The starting design is an 80-residue minibinder modelled against a bacterial SRPBCC domain-containing protein. All structures and binding effects described here are predicted by computation, and none has been measured.

Target: MMNMNETKISKAASGKALIVTRDINAPVDAVWRAWTEAELLDQWWAPKPWKAVTKRMDFTEGGQWFYKMTGPDGEGQWCLVDFGTIDPGKSFTATSVFADEDGNKAPGFPNMYWKNEFTATATGTTITVEMSFDSEAELEQIVGMGFKEGFTMALGNLDELLA

Starting design: SDPMEQMVRILAFALRFGEVEAPSVLDIIEKNGFDIEEVVERLRERLKKKPDAEELLERLDEFREELKELQEERRRRRRR

Structure prediction before any mutation:
Amino acid sequence: MMNMNETKISKAASGKALIVTRDINAPVDAVWRAWTEAELLDQWWAPKPWKAVTKRMDFTEGGQWFYKMTGPDGEGQWCLVDFGTIDPGKSFTATSVFADEDGNKAPGFPNMYWKNEFTATATGTTITVEMSFDSEAELEQIVGMGFKEGFTMALGNLDELLA
Amino acid sequence: SDPMEQMVRILAFALRFGEVEAPSVLDIIEKNGFDIEEVVERLRERLKKKPDAEELLERLDEFREELKELQEERRRRRRR
Repeated sequence: MMNMNETKISKAASGKALIVTRDINAPVDAVWRAWTEAELLDQWWAPKPWKAVTKRMDFTEGGQWFYKMTGPDGEGQWCLVDFGTIDPGKSFTATSVFADEDGNKAPGFPNMYWKNEFTATATGTTITVEMSFDSEAELEQIVGMGFKEGFTMALGNLDELLA
Repeated sequence: SDPMEQMVRILAFALRFGEVEAPSVLDIIEKNGFDIEEVVERLRERLKKKPDAEELLERLDEFREELKELQEERRRRRRR
């Protein structure tokens, strides 16, 4: 472990969102690139030994990121991300879903609404990630599938990538 | 595109990915109107072919019992 900074995860007062914050010891432009370029996302987005394998990436408002969260045996789970508002170098929103290999949303699983913010600091960058849901029950479903642990491990990979 | 098959794929991924909680999985099963035993059997068939199958199948058997106990507990609470 190289980065001594801690990932903090809390539930919003509404009960429908998780707020993730972490200080990253890297310049904001490097952190922004790591969140927006498929070649970099493929290296850190998944907890090891899993990895994201991007099928397509179009980081524009209304564009998509379609990737497979892939295990060491090559099997995994497709995810589709639709990008919303992009404020370059500062923030972007997205909606992600579990999907099949054709990009169709998996029925019965929630929409996951992301808001990612990147703030320069004296020692690097603070990321603020809000992950929200249509209901508290849907938030609890994703948490109960190991999201907090998985995302915390992925952010550790990000530290390694940017070290 | 079969909803049961899609759910089973996602659950198999979640089980291999990390710890998965019975209340959360039961909610998904019940929301879709599926039967616990059918879901578990499909999970078993998918997981038994994996390199890490031995550990996962042991966990699945324990998980099956957790799901069934929780479902019965919820049914008892609704009948009160």

The binder's first helix lays Met7, Ile10, Phe13, Ala14 and Phe17 across a largely nonpolar target surface that includes Trp50, Met69, Phe98, Phe109 and Met145. In the following loop, binder Glu21 makes a backbone hydrogen bond with target Gly144, and the second helix rests on target Gln141 and Phe109. At the margins, binder Arg16 pairs with target Asp73, Lys31 with target Glu138, and Arg46 and Lys50 with target Glu75. Each step alters the template, the best design so far, which is initially this one.

## Step 1: positions 50 and 51

The p.Lys50Met/p.Pro51Arg variant has predicted binding on par with that of the template, which is retained. Methionine cannot keep the salt bridge to target Glu75, and neither new side chain finds a steady partner. Binder Arg16 also loses target Asp73 and Trp50, while binder Phe17 picks up Trp50. These peripheral charge pairs seem dispensable.

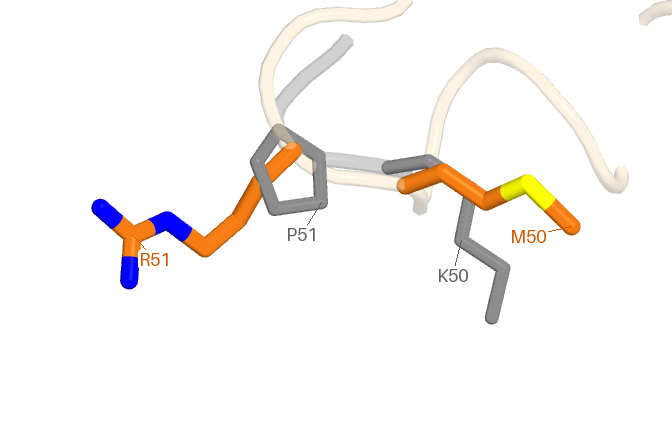
Substitutions p.Lys50Met/p.Pro51Arg, with old side chains (gray) laid onto the pose of the new (orange) and no target residue (blue in other close-ups) near enough to draw. These views use one predicted model apiece and draw its polar contacts as dashes; some don't hold up in repeat predictions, and the text doesn't count them.

## Step 2: positions 16 and 20

In this model, p.Arg16Leu/p.Val20Ser leaves the binder far worse at binding, without a reliable placement on the target. Leucine removes the charge that met target Asp73, and serine removes the branched group that covered target Met145. Since the Asp73 bridge disappeared harmlessly in step 1, losing the valine is the likelier cause.

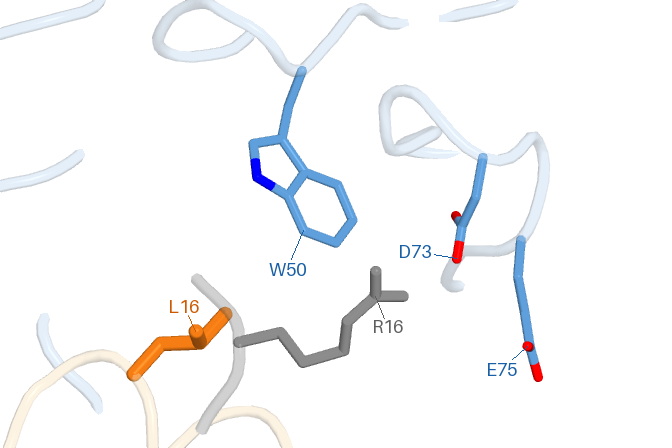
Substitution p.Arg16Leu laid onto the template's pose, beside target Trp50, Asp73 and Glu75.

## Step 3: positions 10 and 32

Predicted binding worsens sharply with p.Ile10Asn/p.Asn32Leu, and no dependable complex emerges. Binder Ile10 sits against target Gln77, Phe98 and Phe109, whereas Asn32 only grazes target Pro107 and Gly108. Burying a polar amide against aromatic rings is probably the costlier change.

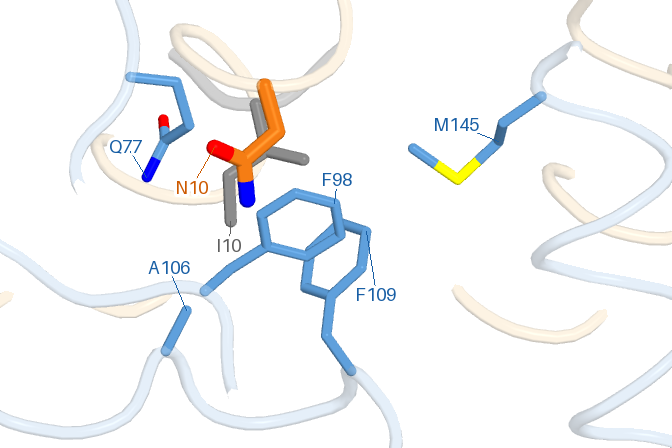
Substitution p.Ile10Asn laid onto the template's pose, among target Gln77, Phe98, Phe109 and Met145.

## Step 4: positions 16 and 19

The model indicates that p.Arg16Ser/p.Glu19Arg leaves interface strength about the same, so the template stays. Ser16 still touches target Trp50 but gives up the bridge to Asp73. Arg19 reaches target Glu149, where the glutamate merely brushed residues 144–146, and binder Lys50 loses target Glu75. Position 16 appears not to require a charge.

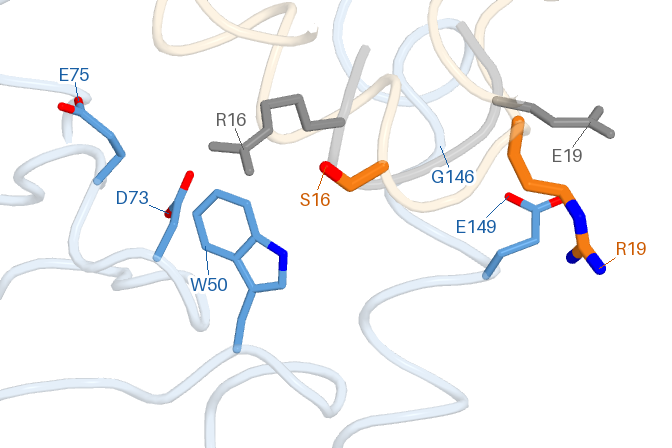
Substitutions p.Arg16Ser/p.Glu19Arg near target Trp50, Asp73 and Glu149.

## Step 5: positions 10 and 46

For p.Ile10Gln/p.Arg46Lys, computed binding is far weaker than the template's, and the binder's position becomes uncertain. Lysine keeps the charge that faced target Glu75, but glutamine again brings an amide to target Phe98 and Phe109. Together with step 3, this suggests that position 10 needs a hydrophobic side chain.

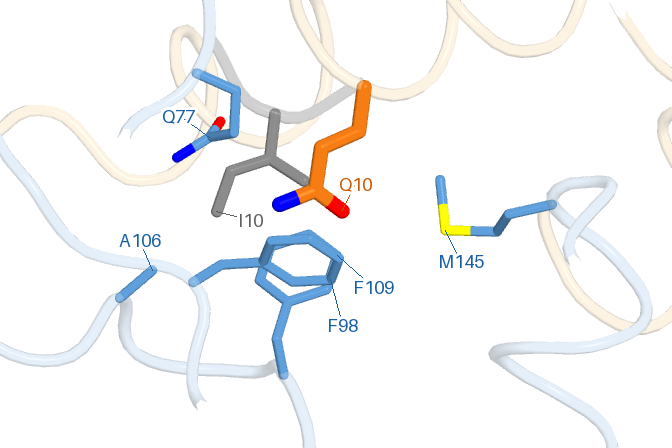
Substitution p.Ile10Gln among target Gln77, Phe98, Phe109 and Met145.

## Step 6: positions 20 and 46

With p.Val20Tyr/p.Arg46Lys, the modelled binder appears much worse at binding and adopts no trustworthy pose. Tyrosine may be too bulky for the place valine occupies on target Met145. However, p.Arg46Lys is shared with step 5, so an altered bridge to target Glu75 could contribute to both results.

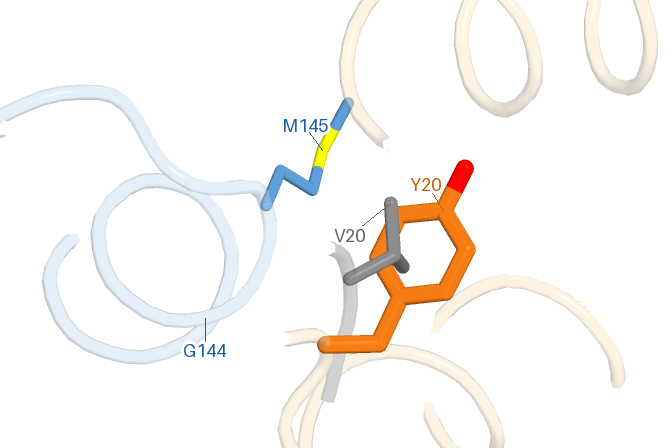
Substitution p.Val20Tyr beside target Gly144 and Met145.

## Step 7: positions 6 and 14

The prediction for p.Gln6Leu/p.Ala14Glu is greatly worsened binding, with no credible docking. Binder Gln6 lies against target Ala106, and Ala14 against target Met145. Pressing a carboxylate onto methionine is a plausible penalty, although the loss of the glutamine's polar group cannot be excluded.

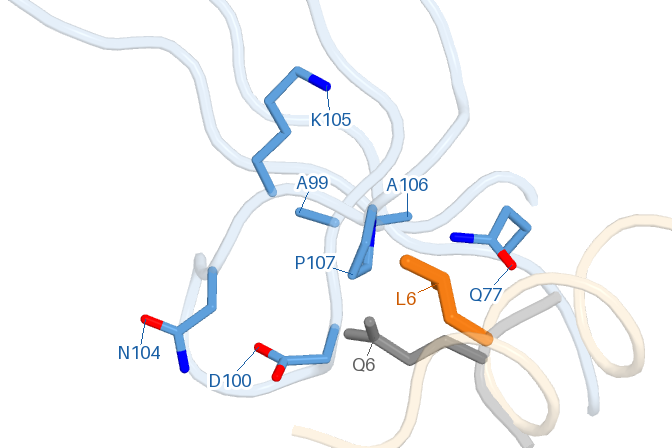
Substitution p.Gln6Leu laid onto the template's pose, near target Ala99, Asp100 and Ala106.

## Step 8: positions 24 and 32

According to the model, p.Ser24Ala/p.Asn32Leu greatly strengthens the interface, and the variant becomes the template. Ala24 gives up serine's hydrogen bond to the backbone of target Glu140 but still fits against Gln141 and Gly144. Leu32 settles onto target Pro107 and Gly108, which asparagine scarcely reached, while binder Ala14 slips off target Met145. Better nonpolar contact along the second helix may explain the gain, though neither substitution is isolated. Leu32's presence here also points to Asn10 as the liability in step 3.

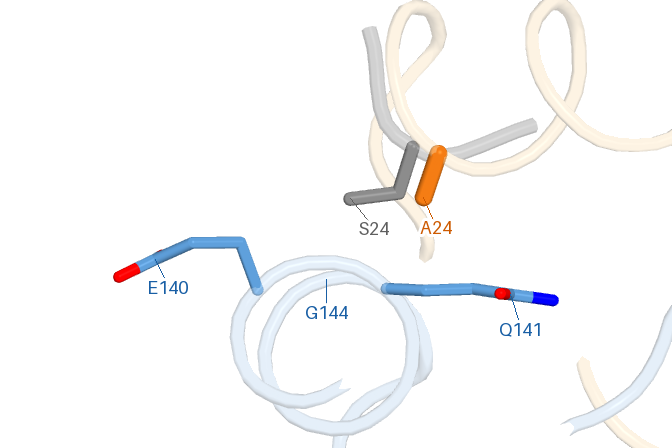
Substitution p.Ser24Ala beside target Glu140, Gln141 and Gly144.

## Step 9: positions 11 and 32

The p.Leu11Gln/p.Leu32Glu variant is predicted to bind far more weakly than the template and has no well-defined pose. Glutamate replaces the leucine lying on target Pro107 and Gly108, which offer no compensating charge. Binder Leu11 only skims target Phe109, but glutamine there might also disturb the binder's own packing.

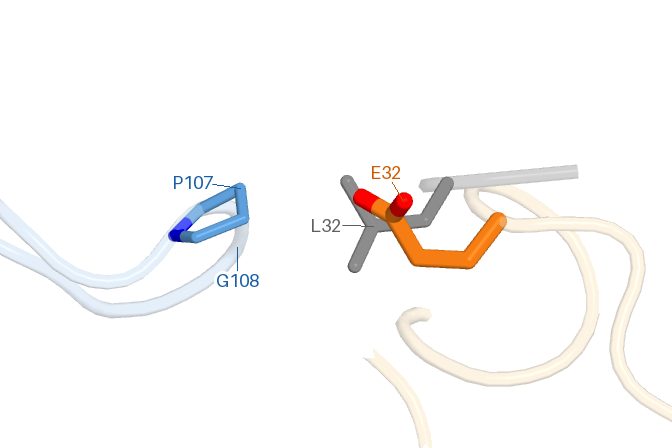
Substitution p.Leu32Glu beside target Pro107 and Gly108.

## Step 10: positions 21 and 31

In the model, p.Glu21Val/p.Lys31Arg leaves the binder worse at binding, and it is set aside. Val21 preserves the backbone bond to target Gly144, and Arg31 hydrogen-bonds to the backbone of target Gly108, which lysine simply touched. Binder Ala14 and Val20 regain target Met145, but binder Glu19 approaches target Glu149. That repulsion may matter, as the other contacts hardly explain the decline.

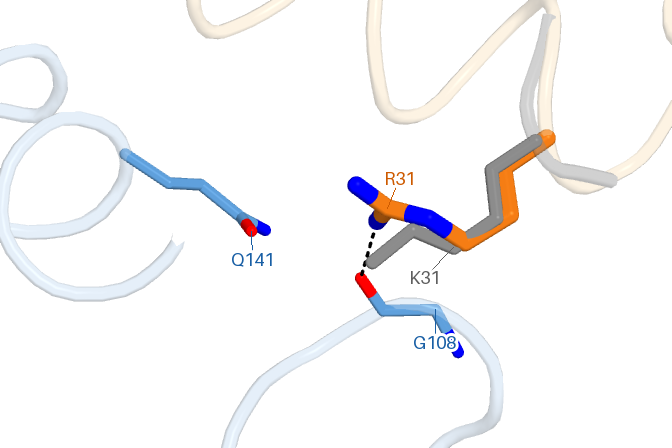
Substitution p.Lys31Arg near target Gly108 and Gln141.

## Step 11: positions 16 and 18

Predicted binding improves with p.Arg16Tyr/p.Gly18Ala, and both substitutions are carried forward. Tyr16 exchanges the bridge to target Asp73 for ring contact with Pro49 as well as Trp50. Ala18 reaches target Gly146, where glycine had no steady partner, and may stiffen the loop. Binder Ala14 and Val20 return to target Met145, and Ser1 meets target Asp100. These gains apparently outweigh the lost contact of binder Phe13 with target Gln77 and the lost backbone bond from Glu19 to target Gly146.

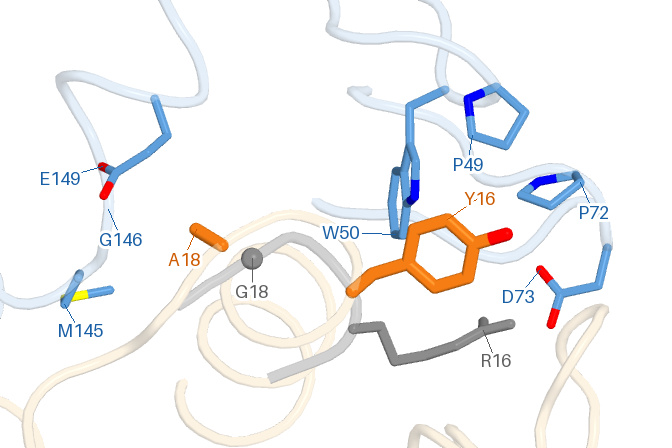
Substitutions p.Arg16Tyr/p.Gly18Ala near target Pro49, Trp50 and Gly146.

## Step 12: positions 6 and 24

The model has p.Gln6Ile/p.Ala24Leu weakening the interface severely, so the template stands. Ile6 keeps target Ala106 but loses Asp100 and glutamine's hydrogen bond to the Ala99 backbone. Leu24 moves from target Gln141 and Gly144 to Glu140. Binder Ile28 loses target Phe109 and Leu32 loses target Pro107, as though the larger residue were levering the second helix away.

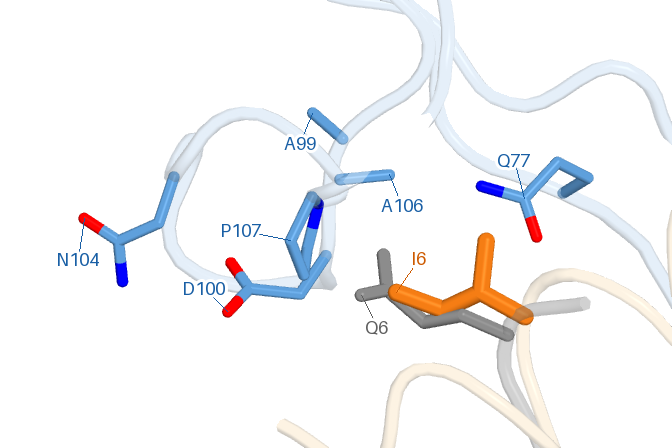
Substitution p.Gln6Ile near target Ala99, Asp100 and Ala106.

## Step 13: positions 24 and 50

The p.Ala24Asn/p.Lys50Trp variant shows weaker computed binding than the template and is not kept. Asn24 restores a hydrogen bond to the backbone of target Glu140 but loses Gly144. The new tryptophan still touches target Trp50 and replaces lysine's salt bridge to target Asp73 with a hydrogen bond. Given the earlier tolerance at binder position 50, a poorer fit at 24 seems the likelier cause.

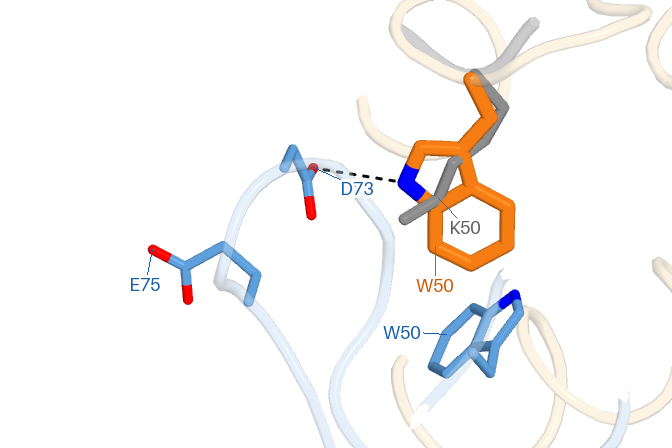
Substitution p.Lys50Trp near target Trp50, Asp73 and Glu75.

## Step 14: positions 14 and 16

In this model, p.Ala14Phe/p.Tyr16Ser leaves the binder better at binding, giving a new template. Alanine touched only target Met145, whereas Phe14 spans Phe98, Met145 and Gly146. Ser16 relinquishes target Pro49 but hydrogen-bonds to Trp50. Binder Phe17 gains target Glu149 and Ala24 gains target Met145, while Ala18 leaves target Gly146. The ring plausibly fills spare hydrophobic space, though the serine may share the credit.

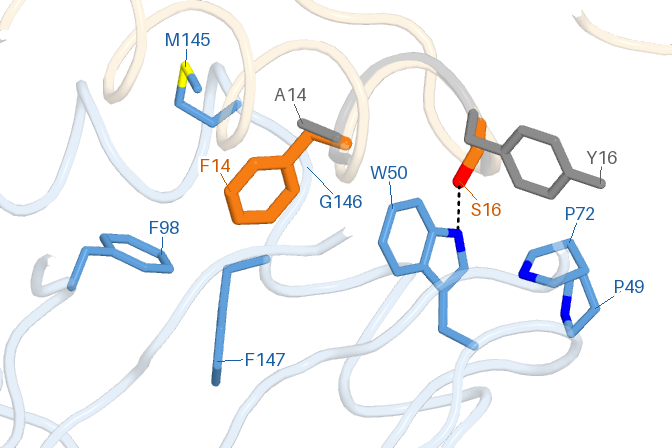
Substitutions p.Ala14Phe/p.Tyr16Ser near target Trp50, Phe98, Met145 and Gly146.

## Step 15: positions 11 and 50

Predicted binding holds steady with p.Leu11Ile/p.Lys50Arg, and the template is unchanged. Isoleucine covers target Met145 as leucine does. Arg50 pairs with target Glu75 instead of Asp73, while binder Arg46 loses its own bridge to Glu75, so the charges seem merely to trade partners.

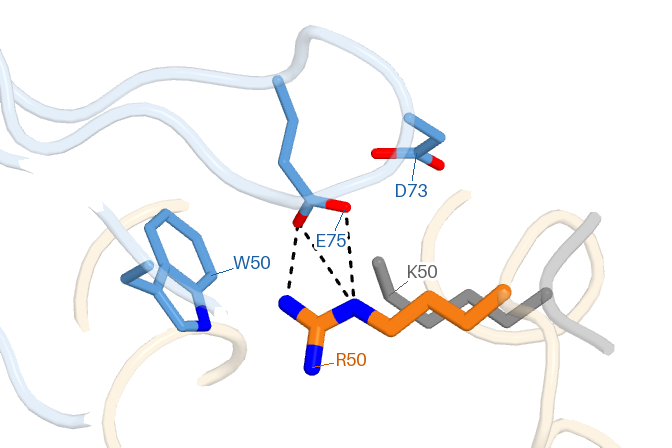
Substitution p.Lys50Arg near target Trp50, Asp73 and Glu75.

## Step 16: positions 50 and 77

The model finds interface strength essentially intact with p.Lys50Arg/p.Arg77Glu, and the template is retained. Here Arg50 loses the bridge to target Asp73 and only brushes target Trp50 and Pro72. Binder position 77, in the fourth helix, makes no steady target contact with either charge, consistent with the lack of effect.

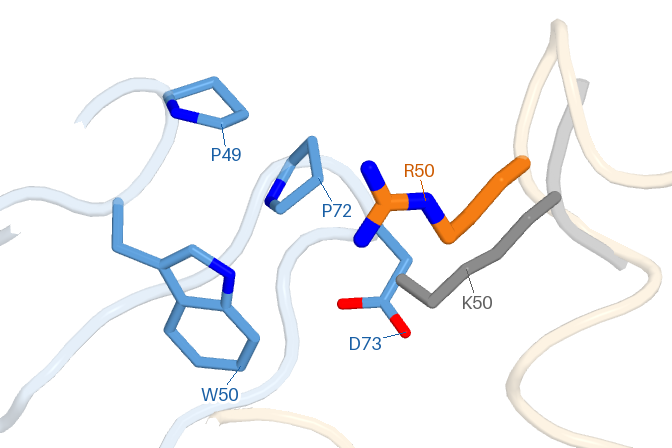
Substitution p.Lys50Arg near target Trp50, Pro72 and Asp73.

## The final design and the target's preferences

The best design is that of step 14, which differs from the start by p.Ala14Phe/p.Arg16Ser/p.Gly18Ala/p.Ser24Ala/p.Asn32Leu. It is predicted to bind far better, through a confidently modelled interface.

Final design: SDPMEQMVRILAFFLSFAEVEAPAVLDIIEKLGFDIEEVVERLRERLKKKPDAEELLERLDEFREELKELQEERRRRRRR

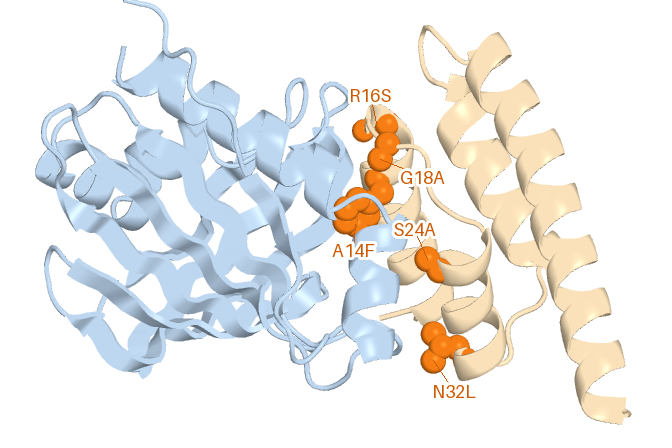
The final complex, with the target pale blue, the binder pale orange and side chains that differ from the start as orange spheres.

The predictions favor a continuous hydrophobic face on the first helix. Binder Met7, Ile10, Leu11 and Phe14 cover target Phe98, Phe109 and Met145, while Phe13 and Phe17 extend the surface toward target Pro47, Trp50, Met69 and Met153. Polar contacts suit the edges, where binder Gln6 bonds to the backbone of target Ala99 and Ser16 to target Trp50. In the loop, the favored residues are Ala18 and Val20, beside the backbone bond from position 21 to target Gly144. The second helix fares best with a small alanine at 24, against target Gly144, and with Ile28 and Leu32 over target residues 107–109.

Because substitutions come in pairs, individual preferences remain inferences, and Arg46 is safest left in place. The charge at binder position 50 appears optional. The predictions argue against polar residues at 10, acidic residues at 14 or 32, aliphatic replacements for Gln6, serine or tyrosine at 20, and added bulk at 24.